# Substitutions in a minibinder against a Campylobacter CZB domain-containing protein

The target was a CZB domain-containing protein from Campylobacter.

Target sequence: MFRENIDSVNENTQNILNQSLNITNEINISNGKIDHINLKLSGYKAILYDKFENIPDHTSCRFGKWFSSSVKDLLADNKNVIEEVSQHHQNVHNGLLKVMDVVKNEHDIKAGIATLKDVENSSKYGFEILLQAIKAVRK

Starting binder sequence: SQAEETFRLLLQFLPPDAAAMLAGAVGKTPEEQDQTFADARETFKGDPDLVKRIRRAQQIFKEFMLQ

Structure prediction before any mutation:
Amino acid sequence: MFRENIDSVNENTQNILNQSLNITNEINISNGKIDHINLKLSGYKAILYDKFENIPDHTSCRFGKWFSSSVKDLLADNKNVIEEVSQHHQNVHNGLLKVMDVVKNEHDIKAGIATLKDVENSSKYGFEILLQAIKAVRK
Amino acid sequence: SQAEETFRLLLQFLPPDAAAMLAGAVGKTPEEQDQTFADARETFKGDPDLVKRIRRAQQIFKEFMLQ
Repeated sequence: MFRENIDSVNENTQNILNQSLNITNEINISNGKIDHINLKLSGYKAILYDKFENIPDHTSCRFGKWFSSSVKDLLADNKNVIEEVSQHHQNVHNGLLKVMDVVKNEHDIKAGIATLKDVENSSKYGFEILLQAIKAVRK
Repeated sequence: SQAEETFRLLLQFLPPDAAAMLAGAVGKTPEEQDQTFADARETFKGDPDLVKRIRRAQQIFKEFMLQ
């Protein structure tokens, strides 16, 4: 009787902790989406206004740090998903660096626009795949 | 669509009167869209920097609308 009440409280506590982790993971994905929107805006500023903002390396952004530290453990049984999301994330940052380079140094607006289109696709696909994988392993 | 979302984002970088003209390109034929951008460039021809921005916005619109 008393032990069963303690076990019920422990189960409820574990459920609350699991829900808190799920919310935290979705917040980190949303923060990554917001950060990528700001990165894409930097690309549009380069193309429309010749304004070239610094683009951080993919490992130094907060999504990159969260991905390398927490997501690898969460999705440890899904190495192919980890690799695919990592590639899309790298493509976003590297693609924006290419946008800056081709517009600033080559004055090639058409190439800049085509590259930015690829960046938007990589961002979309990367977050779609990541969210699906996290939902599939959610406790 | 992704193309329409991209175009709406681009309009935020333009002055409101230019943005209002270019919003009218949505849902038109390609020939009408080209004319809308041409009309905008004529309307704002006294502002060469704005004409340049409109020309670049048209390039973005066309590239994102190509499937």

Nothing was measured in the laboratory: all structures and effects on binding are a model's predictions.

## Variant 1: tryptophan in place of Phe13

Tryptophan at position 13, in the binder's first helix, left predicted affinity about level with the starting design, which remained the baseline, or best design so far. Phenylalanine had lain against target Leu41, Tyr44, Lys45, Leu48 and Tyr49. The larger ring kept only the last of these and target Lys45, while a backbone hydrogen bond to target Tyr49 survived.

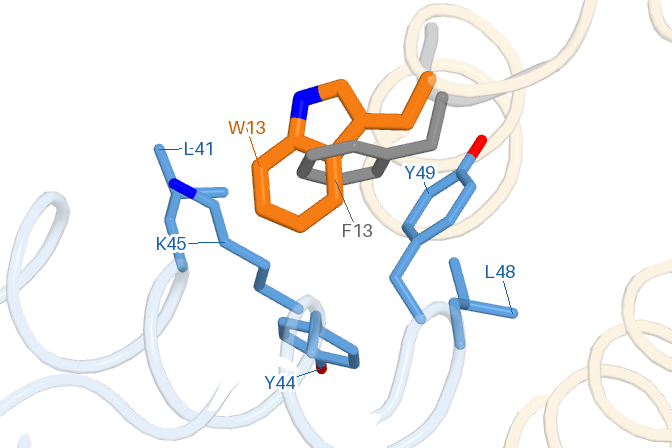
Tryptophan (orange) in place of Phe13 (gray), with target Leu41, Tyr44, Lys45, Leu48 and Tyr49 in blue. Dashes in these pictures mark polar contacts in a single prediction; the text counts only contacts that most of the models share.

## Variant 2: tyrosine in place of Thr6 and Leu66, glutamine in place of Phe64

These three substitutions were predicted to weaken binding. In the baseline, binder Thr6 in helix 1 rested on target Tyr44, while in helix 4 Phe64 met target Lys117 and Leu66 grazed it. The variant could not be placed reliably on the target, so the cause remained unclear.

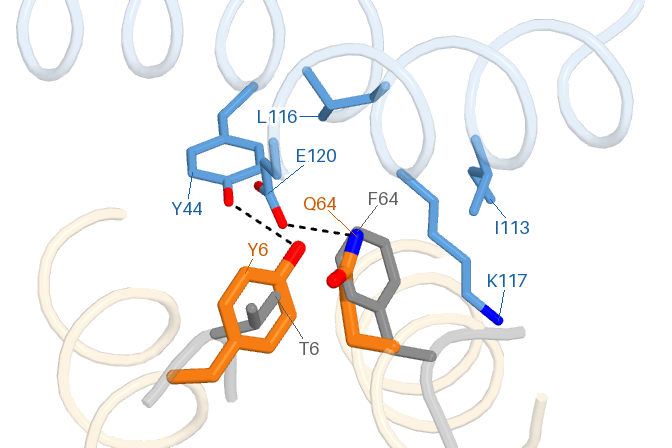
Glutamine in place of Phe64 and tyrosine in place of Thr6, with target Tyr44, Lys117 and Glu120.

## Variant 3: tyrosine in place of Leu14, Ile60 and Glu63

With three new tyrosines, predicted affinity was far lower. The binder's loop residue Leu14 had only brushed target Tyr49, but in helix 4, Ile60 had nestled among target Tyr44, Ile47, Leu48 and Ile113, and Glu63 had met target Ile113 and Lys117. A bulky ring may not fit the hydrophobic site around position 60, although no dependable structure emerged to show this.

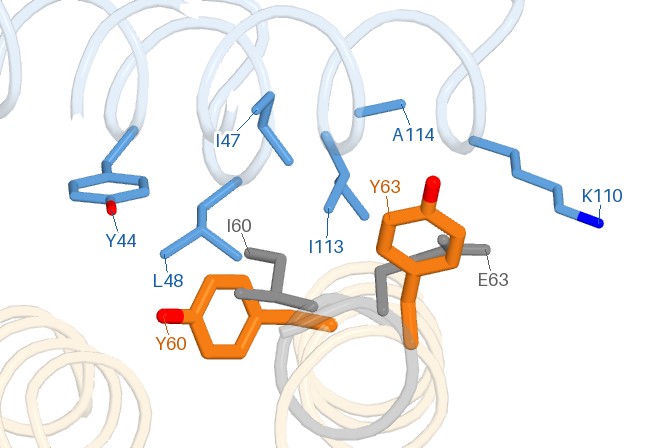
Tyrosine in place of Ile60 and Glu63, with target Tyr44, Ile47, Leu48 and Ile113.

## Variant 4: aspartate in place of Glu63

Aspartate at binder position 63 was computed to be unfavorable. Glutamate had leaned on target Ile113 and formed a backbone hydrogen bond with target Lys117. The new binding geometry was uncertain, but aspartate keeps the charge and is one carbon shorter, which suggests that reach mattered.

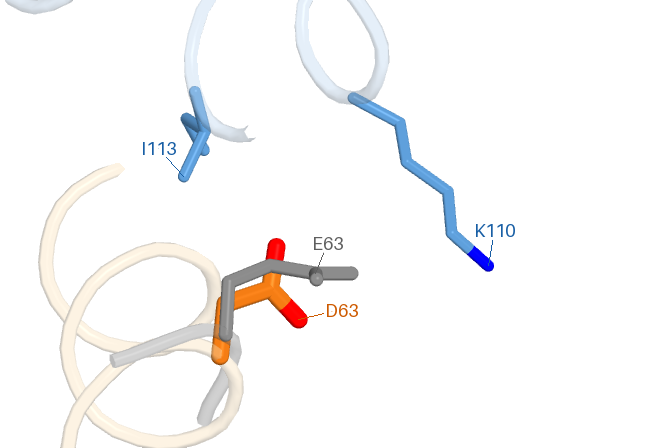
Aspartate in place of Glu63, with target Lys110 and Ile113.

## Variant 5: asparagine in place of Gln67

Shortening the binder's last residue to asparagine was predicted to strengthen binding, and this variant became the baseline. Glutamine had made no lasting contact, whereas asparagine lightly touched target Lys117. So faint a contact does not readily explain the gain.

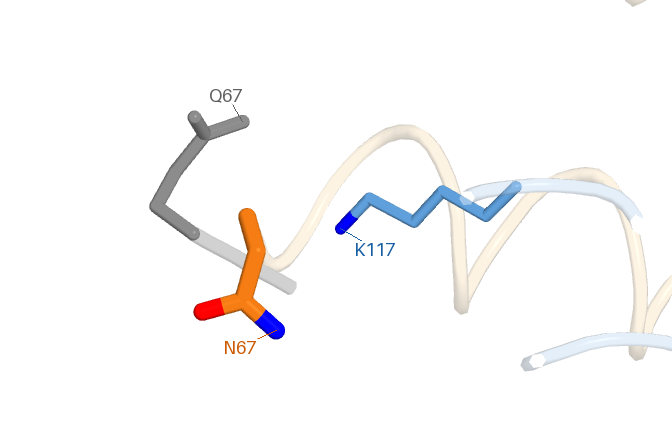
Asparagine in place of Gln67, with target Lys117.

## Variant 6: phenylalanine in place of Gln2, aspartate in place of Gly46, glutamine in place of Asn67

This combination was expected to be a weaker binder and was dropped. In helix 1, position 2 traded a glancing contact with target Asn121 for packing against target Glu120. Loop position 46 still had no steady partner, and the restored Gln67 hydrogen-bonded to target Lys117, while binder Arg53 lost contact with target Leu48. Undoing the previous substitution may have contributed, but its share could not be separated.

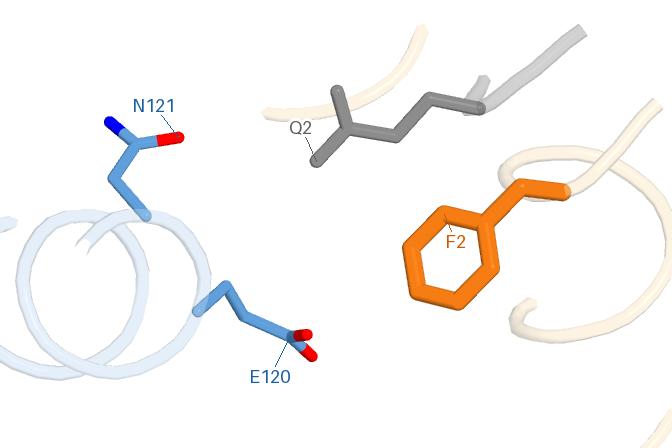
Phenylalanine in place of Gln2, with target Glu120 and Asn121.

## Variant 7: leucine in place of Phe13

Predicted affinity was higher with leucine at position 13, and it joined Asn67 in the baseline. Leucine gave up the ring's packing against target Tyr49 but kept the backbone hydrogen bond, along with contacts to target Leu41, Tyr44, Lys45 and Leu48. Binder Leu10 and Arg56 both gained contact with target Leu48, so the smaller side chain may have let its neighbors settle closer.

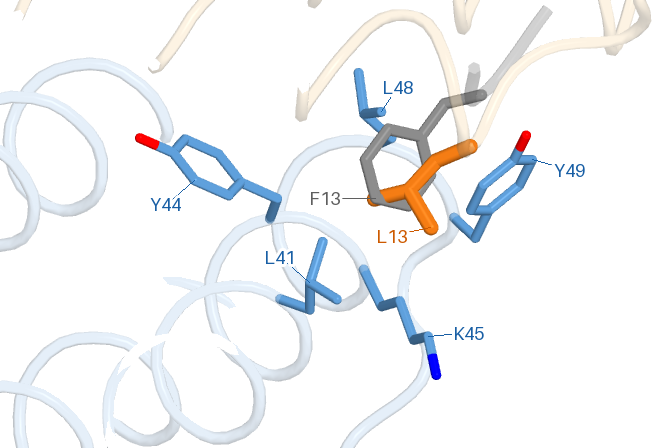
Leucine in place of Phe13, with target Leu41, Tyr44, Lys45, Leu48 and Tyr49.

## Variant 8: leucine in place of Ala57

Leucine at position 57, in helix 4, was computed to be favorable and was carried forward. Like alanine, it only skimmed target Leu48, and the changes lay elsewhere. Binder Arg56 gained packing against target Ile47, as did binder Phe64 against target Tyr44 and Leu116, while binder Leu10 and Leu13 lost some contacts. The benefit may have been indirect, through a reseating of helix 4.

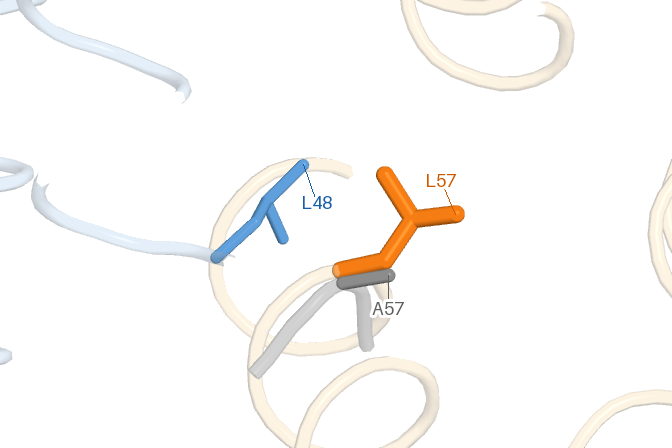
Leucine in place of Ala57, with target Leu48.

## Variant 9: tryptophan in place of Phe64

Tryptophan at position 64 was predicted to weaken binding greatly. Phenylalanine had fitted against target Tyr44, Leu116, Lys117 and Glu120, and tryptophan kept all but Leu116. Binder Arg56 also shifted its packing from target Ile47 to Leu48. The double ring may have been too large for the site, though the contact changes were modest for so large a loss.

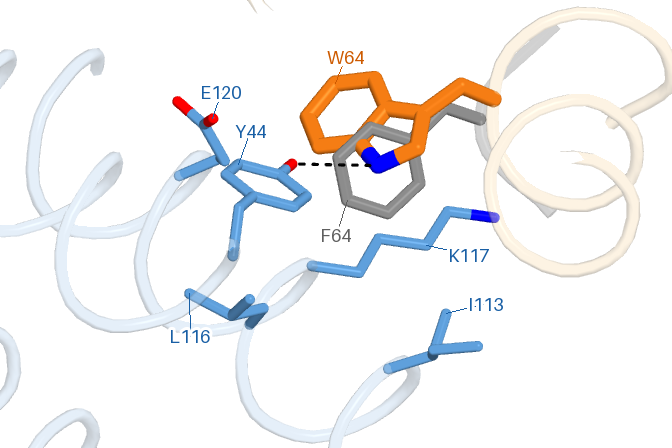
Tryptophan in place of Phe64, with target Tyr44, Leu116, Lys117 and Glu120.

## Variant 10: serine in place of Thr6 and Gln12, alanine in place of Leu10

These three smaller residues in helix 1 gave higher predicted affinity, and all entered the baseline. Where binder Thr6 had rested on target Tyr44, serine hydrogen-bonded to target Glu120. Alanine kept leucine's contact with target Tyr44, and position 12, previously without a steady partner, grazed target Leu41.

Binder Leu9 also gained contacts with target Lys40 and Tyr44, and binder Gln2 with target Lys124, although binder Phe64 lost target Leu116 and Glu120. Less bulk may have let helix 1 lie closer, but no single substitution could be credited.

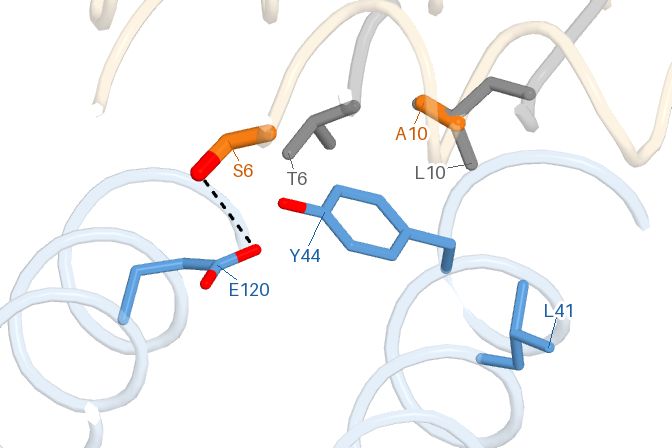
Serine in place of Thr6 and alanine in place of Leu10, with target Leu41, Tyr44 and Glu120.

## Variant 11: tyrosine in place of Glu63

On its own, tyrosine at position 63 made little difference to predicted affinity and was not kept. It lost glutamate's salt bridge and backbone hydrogen bond to target Lys117, but still lay against target Ile113 and Lys117 and added Ala114. Extra packing may have offset the lost polar bonds, in keeping with the idea that reach mattered more here than charge.

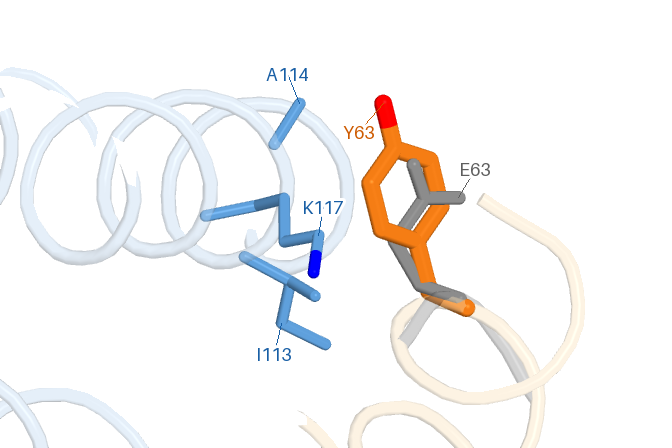
Tyrosine in place of Glu63, with target Ile113, Ala114 and Lys117.

## Variant 12: isoleucine in place of Leu13

Isoleucine at position 13 was computed to be about neutral, so leucine stayed. The side chain exchanged contact with target Leu41 for target Tyr49, and the backbone hydrogen bond held. The site appeared to accept either branching pattern.

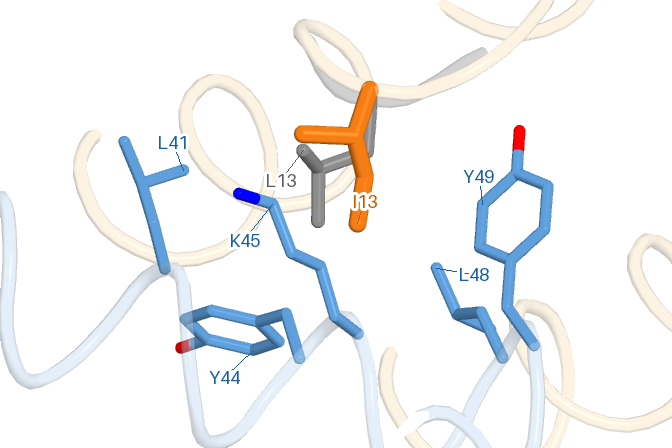
Isoleucine in place of Leu13, with target Leu41, Tyr44, Lys45, Leu48 and Tyr49.

## Variant 13: tyrosine in place of Leu9, glutamate in place of Leu13, isoleucine in place of Gln59

A far weaker binder was expected from this trio. Position 9 kept target Ile37 and Leu41 but lost Lys40 and Tyr44. Glutamate at 13 packed only against target Lys45, abandoning Leu41, Tyr44 and Leu48. In helix 4, isoleucine met target Ile113 more fully than glutamine had. The loss of hydrophobic packing along helix 1 was a plausible cause, though none of the three was tested alone.

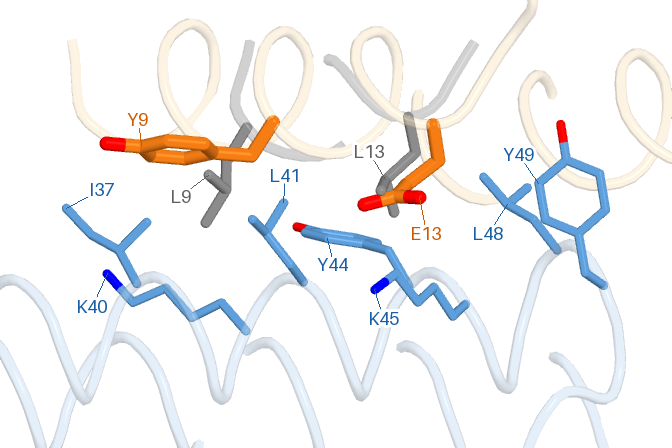
Glutamate in place of Leu13 and tyrosine in place of Leu9, with target Ile37, Lys40, Leu41, Tyr44, Lys45 and Leu48.

## Variant 14: phenylalanine in place of Leu13

Returning phenylalanine to position 13 lowered predicted affinity. The ring kept all of leucine's contacts and added packing against target Tyr49. However, binder Gln2 lost its hydrogen bond to target Glu120, binder Ser6 its packing on that residue, and binder Leu9 its contact with target Lys40. Despite some gains elsewhere, the ring may have nudged helix 1 out of position.

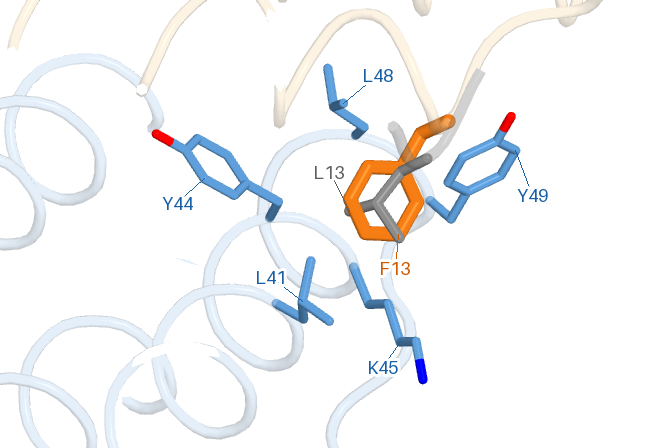
Phenylalanine in place of Leu13, with target Leu41, Tyr44, Lys45, Leu48 and Tyr49.

## Variant 15: serine in place of Arg53

Predicted binding was essentially unchanged by serine at position 53, in helix 4, and arginine was retained. Serine preserved the contact with target Tyr49, and both touched target Leu48 and hydrogen-bonded to its backbone. A long, positive side chain therefore seemed dispensable here.

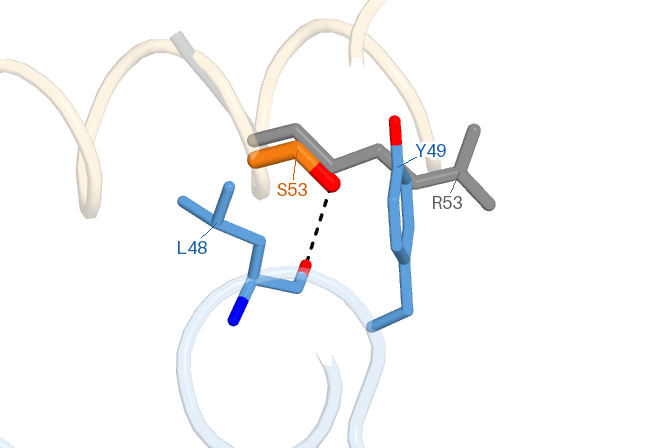
Serine in place of Arg53, with target Leu48 and Tyr49.

## Variant 16: tryptophan in place of Leu13, arginine in place of Lys52, aspartate in place of Phe64

Together these substitutions were computed to be highly unfavorable, and they yielded no trustworthy model of the complex. Arginine could in principle preserve the salt bridge from binder Lys52 to target Asp50. Added bulk at position 13, and a charge where binder Phe64 had met target Tyr44 and Lys117, were likelier causes, but unproven ones.

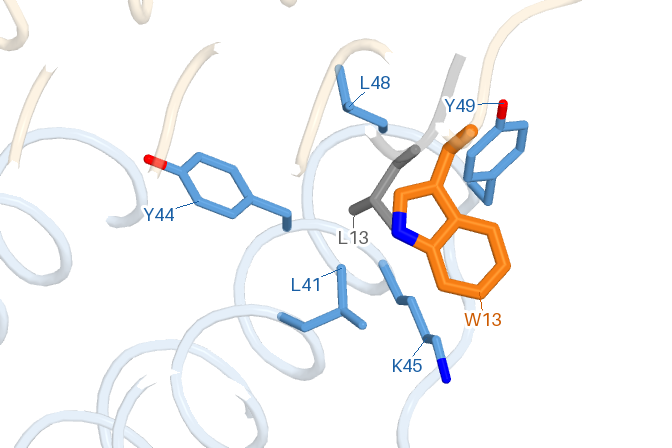
Tryptophan in place of Leu13, with target Leu41, Tyr44, Lys45, Leu48 and Tyr49.

## Variant 17: valine in place of Leu13

With valine at position 13, the variant was expected to bind about as well as the baseline, which stood. The shorter side chain lost target Leu41 and Leu48, kept Tyr44 and Lys45, and added packing against Tyr49. New contacts from binder Ser6, Leu14 and Arg53 may have made up the difference.

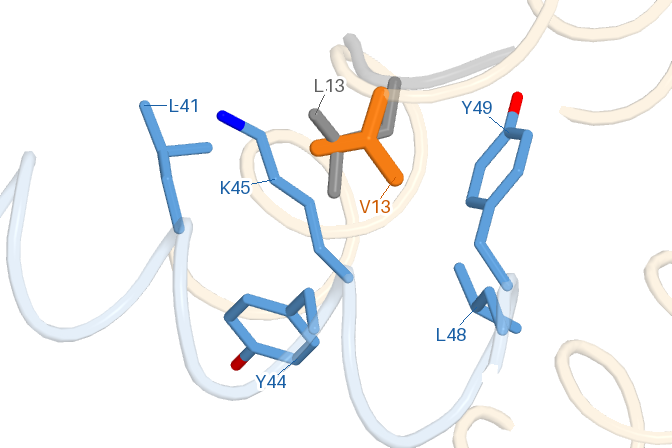
Valine in place of Leu13, with target Leu41, Tyr44, Lys45, Leu48 and Tyr49.

## The final design

Variant 10 was the best overall, with a confidently modelled interface and far higher predicted affinity than the start. It carried serine in place of Thr6 and Gln12, alanine in place of Leu10, leucine in place of Phe13 and Ala57, and asparagine in place of Gln67.

Final binder sequence: SQAEESFRLALSLLPPDAAAMLAGAVGKTPEEQDQTFADARETFKGDPDLVKRIRRLQQIFKEFMLN

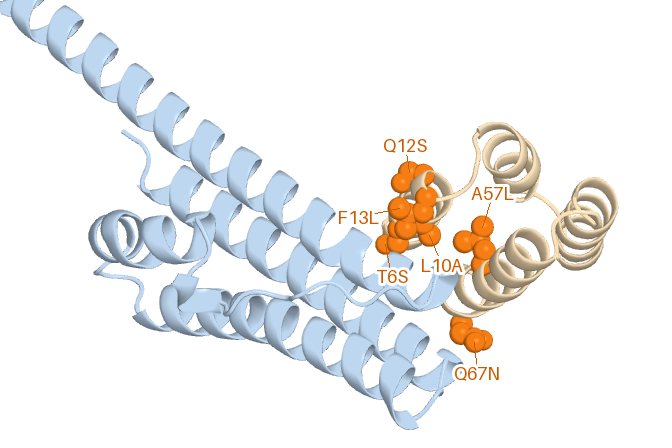
The whole final complex, with the target pale blue, the binder pale orange and the side chains that differ from the start as orange spheres.

## What the predictions favor against this target

The modelled interface rested on binder helices 1 and 4, which covered a largely hydrophobic patch formed by target Leu41, Tyr44, Ile47, Leu48 and Ile113. In helix 1, the predictions favored an aliphatic residue at position 13, where leucine, isoleucine and valine were comparable, alongside the retained Leu9. Small residues at 6, 10 and 12 were favored as a group, with binder Gln2 and Ser6 hydrogen-bonding to target Glu120.

In and just beyond helix 4, the favored design had leucine at 57, isoleucine at 60, phenylalanine at 64 and asparagine at 67. Position 63 accepted glutamate or tyrosine, both long enough to reach target Ile113 and Lys117, and position 53 accepted arginine or serine. Binder Lys52 and Arg56 supplied positive charges for target Asp50, though neither was varied alone.

The predictions argued most directly against aromatic rings at 13, tryptophan at 64 and aspartate at 63. Acidic residues at 13 or 64 and tyrosine at 9 or 60 appeared only in combinations with far lower predicted affinity, so they call for caution on less direct evidence.